# Minibinder variants against an ASCH domain-containing protein

A phenylalanine in an N-terminal loop marked the binding site on the target, an ASCH domain-containing protein from Hyphomicrobiales. The starting design was a helical minibinder of 66 residues.

Target sequence: MTNLDLFKQDFVLSIKPEYATRIVDGLKKVELRRRFPYGTATDAKLFIYATVPLQAVLGYATIEEVRRLPVPEIWRQYHEVAYIDKPAFDEYYGDLGEGYVLVLRDPVKLDIPVPLDELKAKLKFTPPQSFTYADDAFRKIIYGH

Starting binder: SLADMSEEDRKKREQILAKLRRFADEGAEGPEAKRLFREIMSILKDMGVDVSELPEANQRLLAAMQ

Predicted complex (target, then binder):
Amino acid sequence: MTNLDLFKQDFVLSIKPEYATRIVDGLKKVELRRRFPYGTATDAKLFIYATVPLQAVLGYATIEEVRRLPVPEIWRQYHEVAYIDKPAFDEYYGDLGEGYVLVLRDPVKLDIPVPLDELKAKLKFTPPQSFTYADDAFRKIIYGH
Amino acid sequence: SLADMSEEDRKKREQILAKLRRFADEGAEGPEAKRLFREIMSILKDMGVDVSELPEANQRLLAAMQ
């Protein structure tokens, strides 16, 4: 076994439809969060679950890195690719001093989204409040779709 | 490769991942982090995995748990 990454973990992220579509279309290059796992996300797959009314996995991207930054620096460095205006950004972060930026690459849009009903029927999948980990069974469904 | 992994080794990998989440994502520190490190090292040994052959980022994560 050479160069095996035993520690790689993939994620499923719940995102509003307008932002989810922009990610899989390659327009939204970063996802902004108040909290996100810091230590094991680099090079992980991020599966994009679009919330109501879509309720489907639209595709995935690769997390290039997770950056923990002062909130003003998040705006300064990423506002052009975050697809959020300044008022919404300020409301989202509120009085937090630091936030998390998921820098994304290699977006993949599925030809046919995988609907929640299929995920429930084939897996014990519950849409996460924010995110959950994607296991082998989840990946197999998405990659085989 | 991960795709060629036996069912037994895949289960061991999931045990490692759960322990890593306790450390990296849930903030385990001190004696708990050291216990998690020892448990991960034991599982890697059982799998025949040499730590020096893991990606550098993984080696740094393990070192941070010691």
């Amino acid at each position: 076994m050479t160069n095996l990454d035993l520690f790689k973990q993939d994620f499923v992220l719940s995102i509003k439809p307008e932002y989810a579509t922009r990610i899989v279309d390659g327009l939204k290059k970063v996802e902004l969060r108040r909290r996100f796992p810091y230590g094991t996300a680099t090079d992980a797959k991020l599966f994009i679950y679009a919330t109501v009314p879509l309720q489907a996995v639209l595709g995935y991207a690769t997390i290039e890195e997770v950056r923990r930054l002062p909130v003003p620096e998040i705006w300064r460095q990423y506002h052009e690719v975050a697809y959020i205006d300044k008022p919404a950004f300020d409301e989202y972060y509120g009085d937090l001093g630091e936030g998390y930026v998921l820098v994304l690459r290699d977006p993949v849009k599925l030809d046919i989204p995988v609907p929640l009903d299929e995920l429930k029927a084939k897996l014990k999948f519950t849409p996460p409040q924010s995110f959950t980990y994607a296991d082998d069974a989840f990946r197999k469904i998405i990659y085989g779709h | 490769s991960l795709a060629d992994m036996s069912e037994e080794d895949r289960k061991k990998r999931e045990q490692i991942l759960a322990k890593l989440r306790r450390f990296a994502d849930e903030g385990a520190e001190g004696p708990e982090a050291k216990r998690l490190f020892r448990e991960i090292m034991s599982i890697l040994k059982d799998m025949g995995v040499d730590v020096s052959e893991l990606p550098e980022a993984n080696q740094r994560l393990l070192a941070a748990m010691q």

All structures were modeled, so every binding effect is a prediction rather than a measurement. Each candidate carried mutations in the template, the best binder up to that point.

## Candidate 1

Glutamine went in place of Arg13, which packed against target Leu6 and hydrogen-bonded to the Leu6 and Lys8 backbone, and tyrosine in place of Leu44, which grazed Leu6. The takeaway: predicted binding deteriorated sharply. No reliable pose emerged; glutamine may have been too short to reach that backbone.

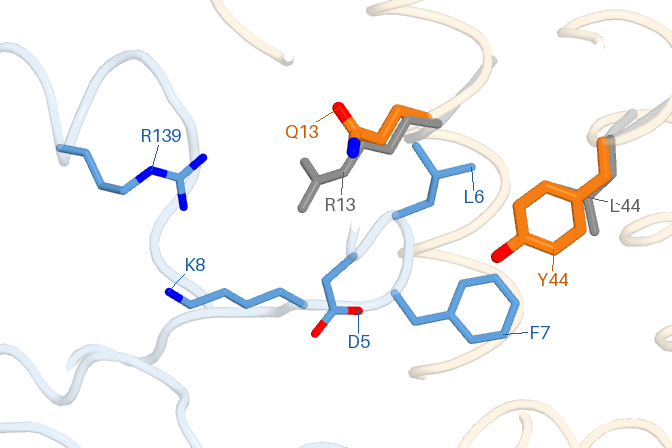
Glutamine in place of Arg13 and tyrosine in place of Leu44, overlaid on the template pose near target Leu6 and Lys8, with old side chains gray, new ones orange and target residues blue. Only one of the repeated predictions is pictured each time, with dashes for its possible hydrogen bonds; the description keeps to bonds found in a majority of the models.

## Candidate 2

Glutamate stood in place of Leu17, which touched target Phe7 and Gln9, and aspartate in place of Asn58, which touched Phe7 and hydrogen-bonded to target Asp5. This variant was expected to bind far more weakly than the template. Its placement was uncertain, but aspartate could have repelled Asp5, and glutamate probably suited the nonpolar ring poorly.

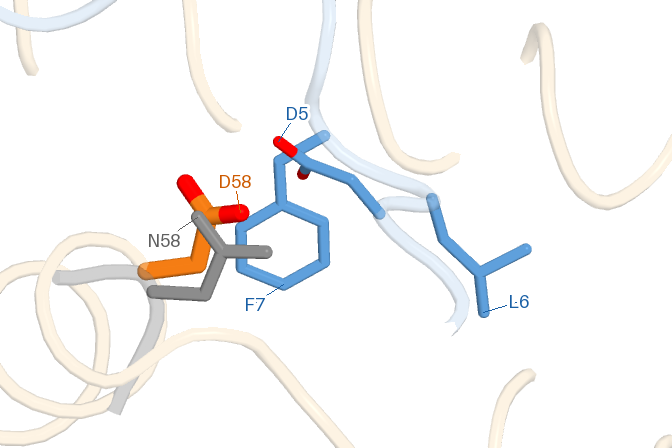
Aspartate in place of Asn58, overlaid near target Asp5 and Phe7.

## Candidate 3

Leucine went in place of Arg13, the hydrogen-bond donor to the target backbone, and phenylalanine in place of Leu20, which contacted target Phe7. Binding-wise, the modeled variant was severely impaired. No dependable complex formed, perhaps because leucine's side chain cannot donate hydrogen bonds, or because the added ring crowded Phe7.

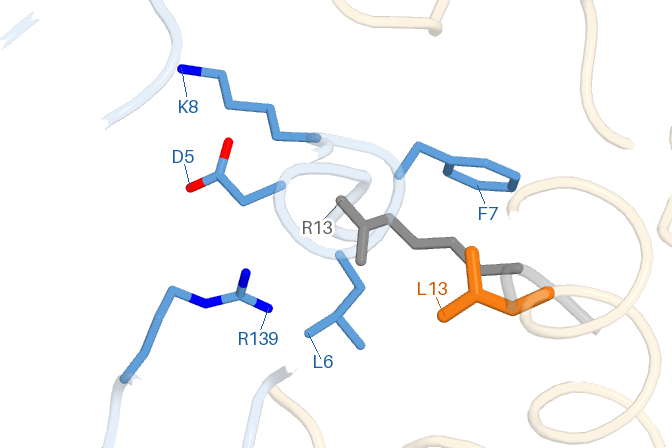
Leucine in place of Arg13, near target Leu6 and Lys8.

## Candidate 4

Methionine stood in place of Arg13, beside target Leu6 and Lys8, and phenylalanine in place of Asp25, which touched target Pro37 and hydrogen-bonded to Tyr133. The upshot was a steep fall in predicted binding. The interface was unresolved, possibly because two polar anchors had become hydrophobic.

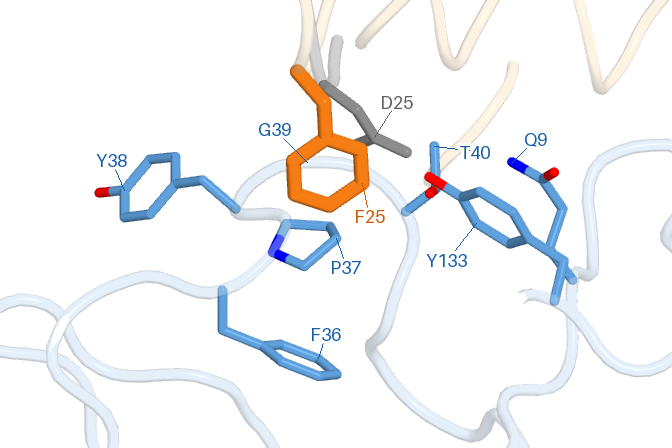
Phenylalanine in place of Asp25, overlaid near target Pro37 and Tyr133.

## Candidate 5

Histidine went in place of Leu17, against target Phe7 and Gln9, and leucine in place of Pro55, against target Asp5. Much weaker binding than the template's was predicted. With no trustworthy pose, added polarity beside Phe7 and a loosened binder loop both remained plausible causes.

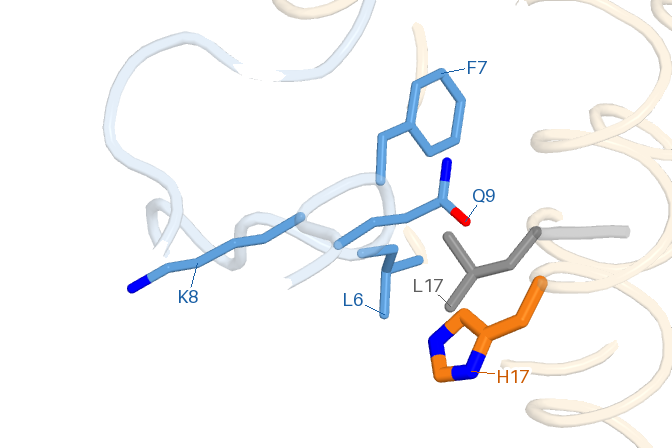
Histidine in place of Leu17, overlaid near target Phe7 and Gln9.

## Candidate 6

Serine in place of Pro55 and arginine in place of Asn58 changed two partners of target Asp5. In binding terms, the modeled variant was impaired. Its contacts were uncertain; arginine may have been too long for asparagine's niche, and serine more flexible than proline.

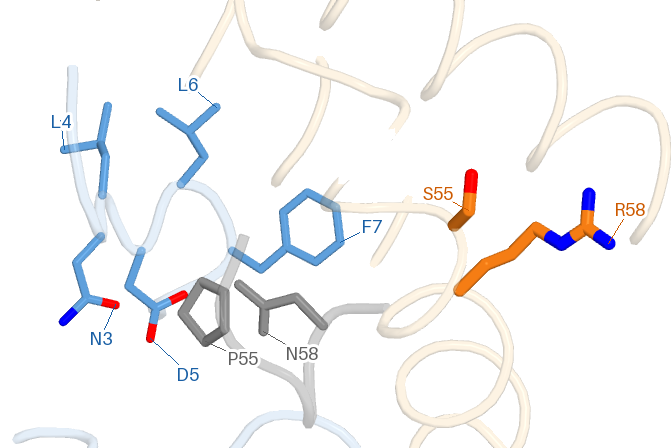
Serine in place of Pro55 and arginine in place of Asn58, overlaid near target Asp5 and Phe7.

## Candidate 7

Methionine stood in place of Leu2, which rested on target Leu4, and tyrosine in place of Pro55, beside target Asp5. In short, predicted binding deteriorated greatly. The binder found no convincing position, conceivably because its loop depended on proline's compact ring.

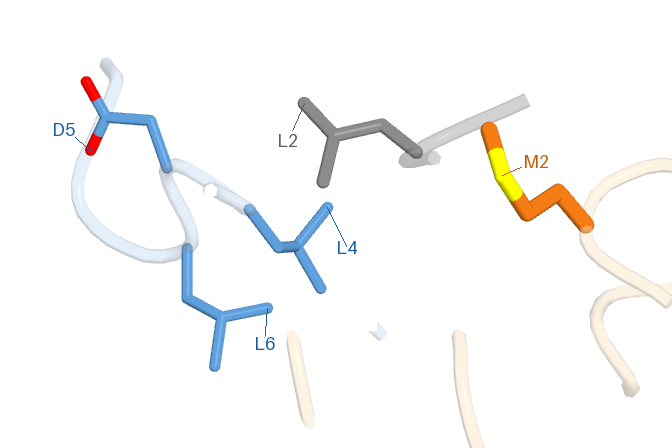
Methionine in place of Leu2, overlaid near target Leu4 and Asp5.

## Candidate 8

Serine went in place of Ile16, which touched target Phe7, and tyrosine in place of Val49, which touched target Leu6. The variant was expected to bind less well than the template. Its pose was doubtful, but serine probably gave up hydrophobic packing, while tyrosine may have crowded Leu6.

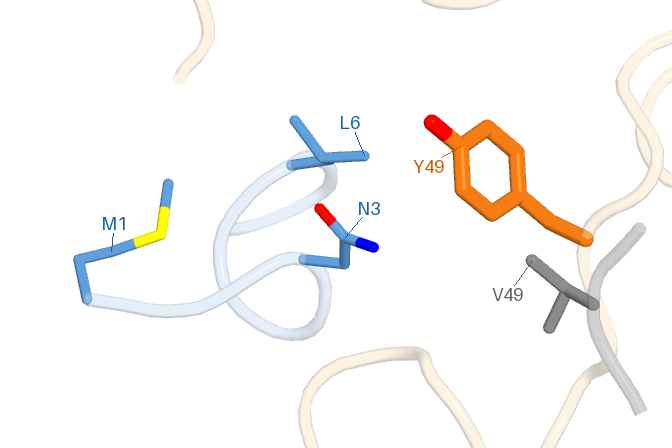
Tyrosine in place of Val49, near target Met1, Asn3 and Leu6.

## Candidate 9

Histidine stood in place of Leu2, on target Leu4, and methionine in place of Asn58, at target Asp5 and Phe7. Binding-wise, the prediction was for an impaired variant. No firm interface emerged, perhaps because methionine could not reproduce asparagine's hydrogen bond.

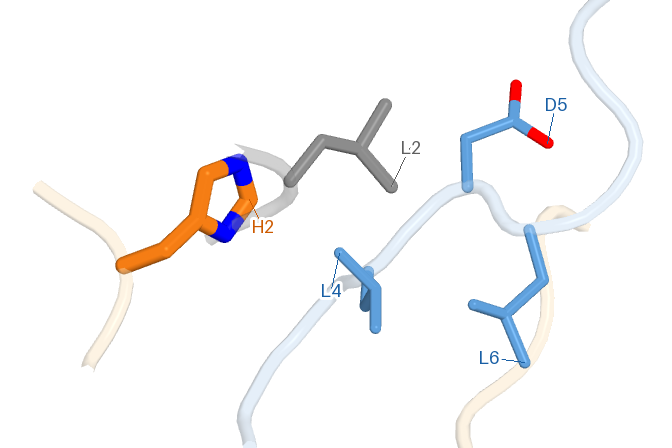
Histidine in place of Leu2, overlaid near target Leu4 and Asp5.

## Candidate 10

Leucine went in place of both Arg13 and Asp25, which hydrogen-bonded to the target's backbone and Tyr133, respectively. The takeaway: computed binding declined. New contacts could not be assigned, though losing those hydrogen bonds was a likely cause.

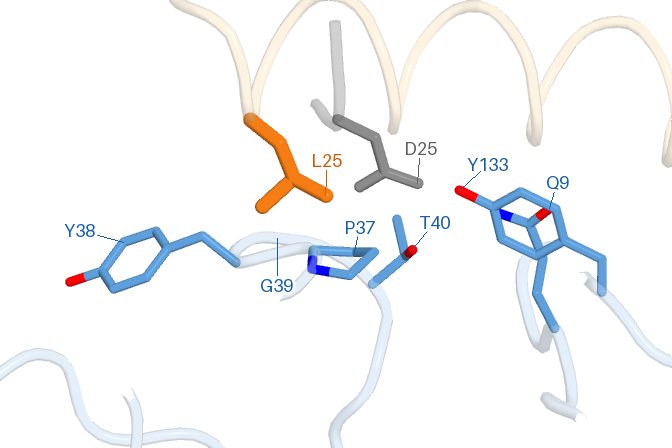
Leucine in place of Asp25, overlaid near target Pro37 and Tyr133.

## Candidate 11

Tyrosine stood in place of Leu2, on target Leu4, and histidine in place of Ala24, on target Gly39. This variant was predicted to bind far more strongly and became the template.

Binder Tyr2 kept the Leu4 contact and hydrogen-bonded to the backbone of target Asp5. Binder His24 lay against target Pro37 and Tyr38, hydrogen-bonding to the latter's backbone, and binder Leu61 also reached Tyr38. Both new rings apparently combined packing with a polar anchor, though their contributions could not be separated.

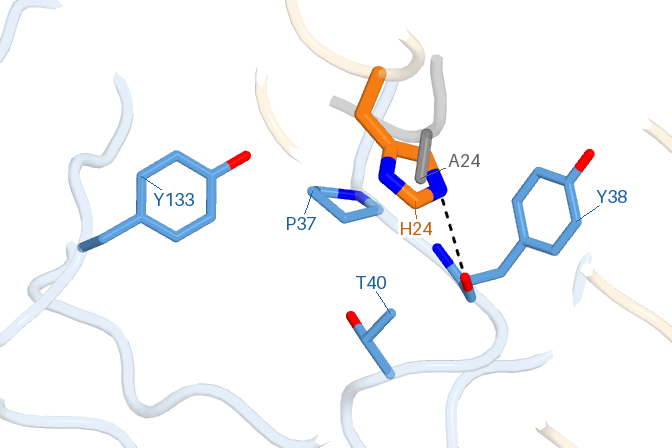
Histidine in place of Ala24, near target Pro37 and Tyr38, with the old binder overlaid on the new pose.

## Candidate 12

Lysine went in place of Leu17, against target Phe7 and Gln9, and proline in place of Leu54, against target Leu6. For binding, the prediction was severe impairment. No credible pose resulted. Lysine, like glutamate and histidine earlier, was probably too polar beside Phe7, and proline may have distorted the binder loop.

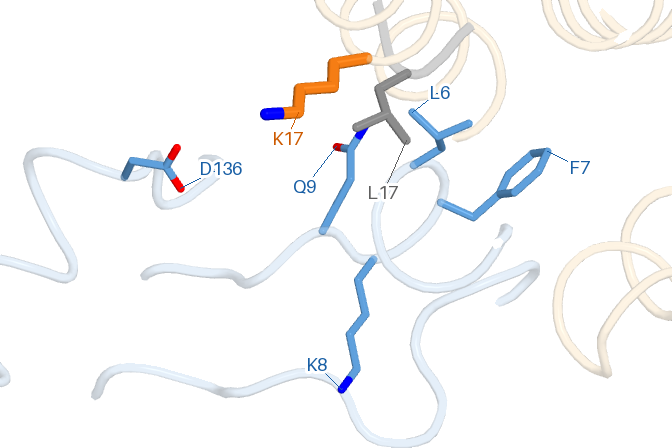
Lysine in place of Leu17, near target Phe7 and Gln9.

## Candidate 13

Lysine stood in place of Asp25, which hydrogen-bonded to target Tyr133 and, through its backbone, target Arg35. Valine went in place of Leu62, against target Phe7. The upshot was much poorer predicted binding. The geometry was unsettled, but lysine cannot accept hydrogen bonds as aspartate does, and valine may have fallen short of Phe7.

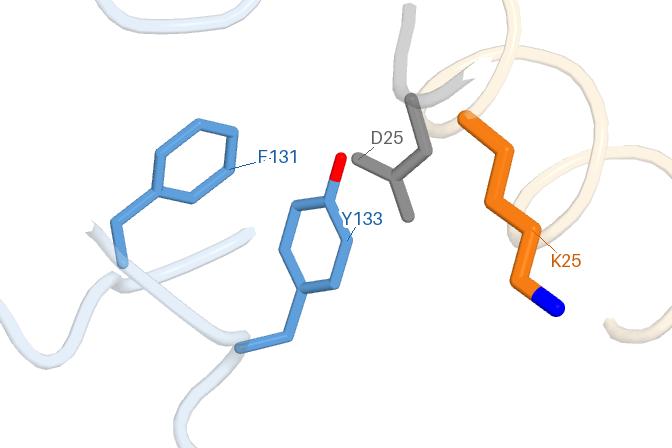
Lysine in place of Asp25, near target Phe131 and Tyr133.

## Candidate 14

Lysine went in place of Arg10, which had no persistent target contact, and phenylalanine in place of His24, at target Pro37 and Tyr38. Weaker binding than the template's was expected.

The pose shifted: binder Phe24 met target Gly39 and Thr40, while binder Lys10 stayed unengaged. Binder Tyr2 lost its hydrogen bond to target Asp5, and binder Leu61 left target Tyr38 and Gly39. New contacts, including a salt bridge from binder Arg13 to target Asp136, apparently did not compensate. Histidine's hydrogen bond had probably helped orient the binder.

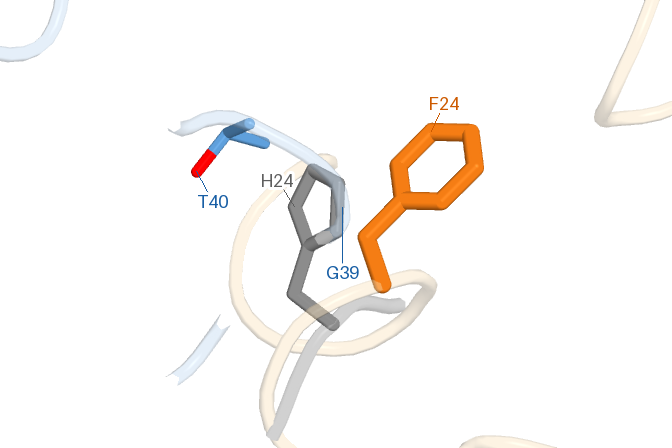
Phenylalanine in place of His24, near target Gly39 and Thr40, with the old binder overlaid.

## Candidate 15

Histidine stood in place of Pro55, now against target Asn3, Leu4 and Asp5, and isoleucine in place of Leu62, against target Phe7. Binding-wise, the modeled variant was greatly impaired. It had no reliable pose, like every candidate lacking Pro55, suggesting that loop shape mattered, although isoleucine's branching could have contributed.

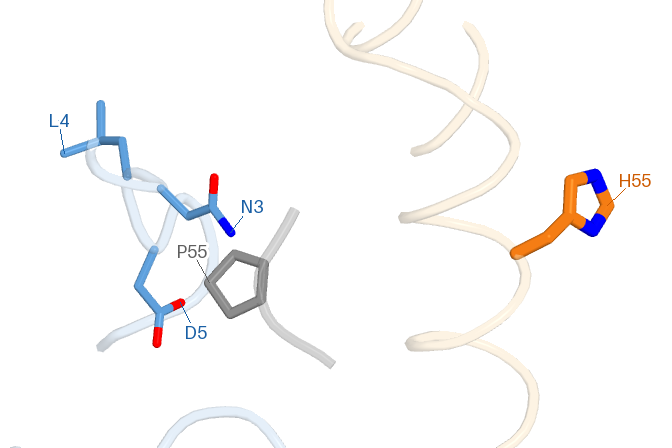
Histidine in place of Pro55, overlaid near target Asn3, Leu4 and Asp5.

## Candidate 16

Leucine went in place of Ala28, which made no lasting target contact, and serine in place of Glu53, which brushed target Asn3. The takeaway: predicted binding improved, and both mutations joined the template. Neither position changed its contacts, so the gain had no direct explanation, although binder Tyr2 added packing against target Asp5 and Lys8.

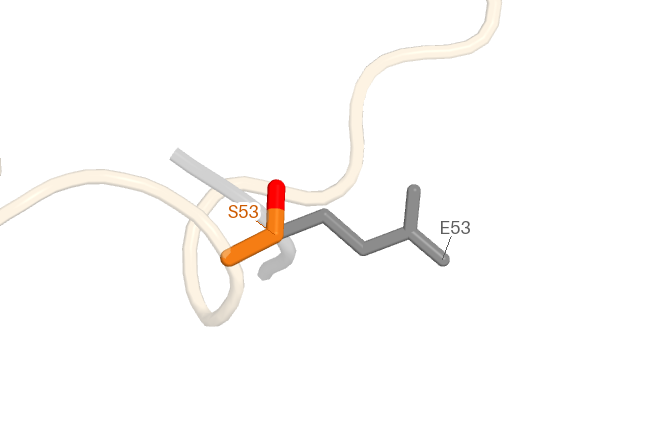
Serine in place of Glu53, with no target residue close enough to draw.

## Candidate 17

Leucine stood in place of Tyr2, which engaged target Leu4, Asp5 and Lys8, and glutamate in place of Ala57, against target Gly39 and Ala41. The variant was expected to bind far more weakly than the template.

Binder Leu2 only grazed target Asp5, and binder Glu57 held no stable contact. Binder Pro55, Asn58 and Leu61 lost contacts with target Ala41, Gly39 and Tyr38, respectively. Glutamate may have pushed that loop away, compounding the loss of tyrosine's hydrogen bond.

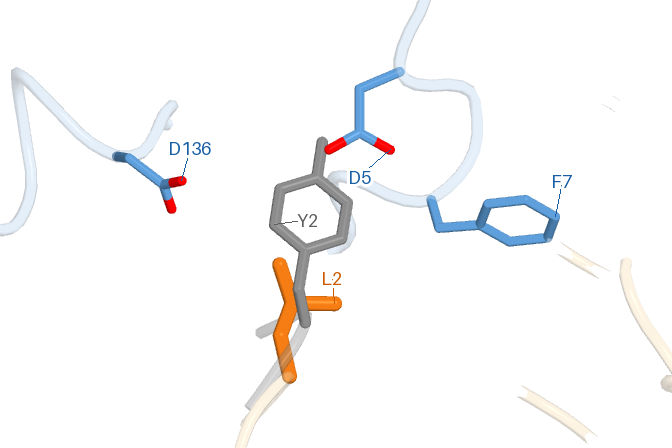
Leucine in place of Tyr2, near target Asp5, Phe7 and Asp136, with the old binder overlaid.

## What the predictions favored

Candidate 16 ranked best, with predicted binding far above the start. It carried tyrosine in place of Leu2, histidine in place of Ala24, leucine in place of Ala28 and serine in place of Glu53.

Final binder: SYADMSEEDRKKREQILAKLRRFHDEGLEGPEAKRLFREIMSILKDMGVDVSSLPEANQRLLAAMQ

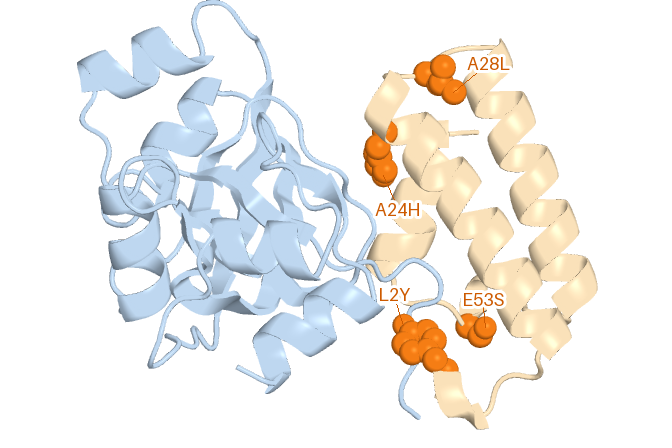
The final complex, with the target pale blue, the binder pale orange and side chains differing from the start as orange spheres.

Because mutations came in pairs, single-position preferences remained inferences. The predictions favored aliphatic side chains around target Phe7 (binder Ile16, Leu17, Leu20, Leu61 and Leu62) and target Leu6 (binder Val49 and Leu54). They also favored hydrogen bonds to the target's loop backbones from binder Tyr2, Arg13, His24 and Asn58, with binder Arg21 and Asp25 engaging target Gln9 and Tyr133. Compact binder residues, Pro55 and Ala57, suited the close approach to those loops. Candidates fared worse when they put polar groups in the hydrophobic cluster, swapped polar anchors for nonpolar side chains, or replaced those compact residues.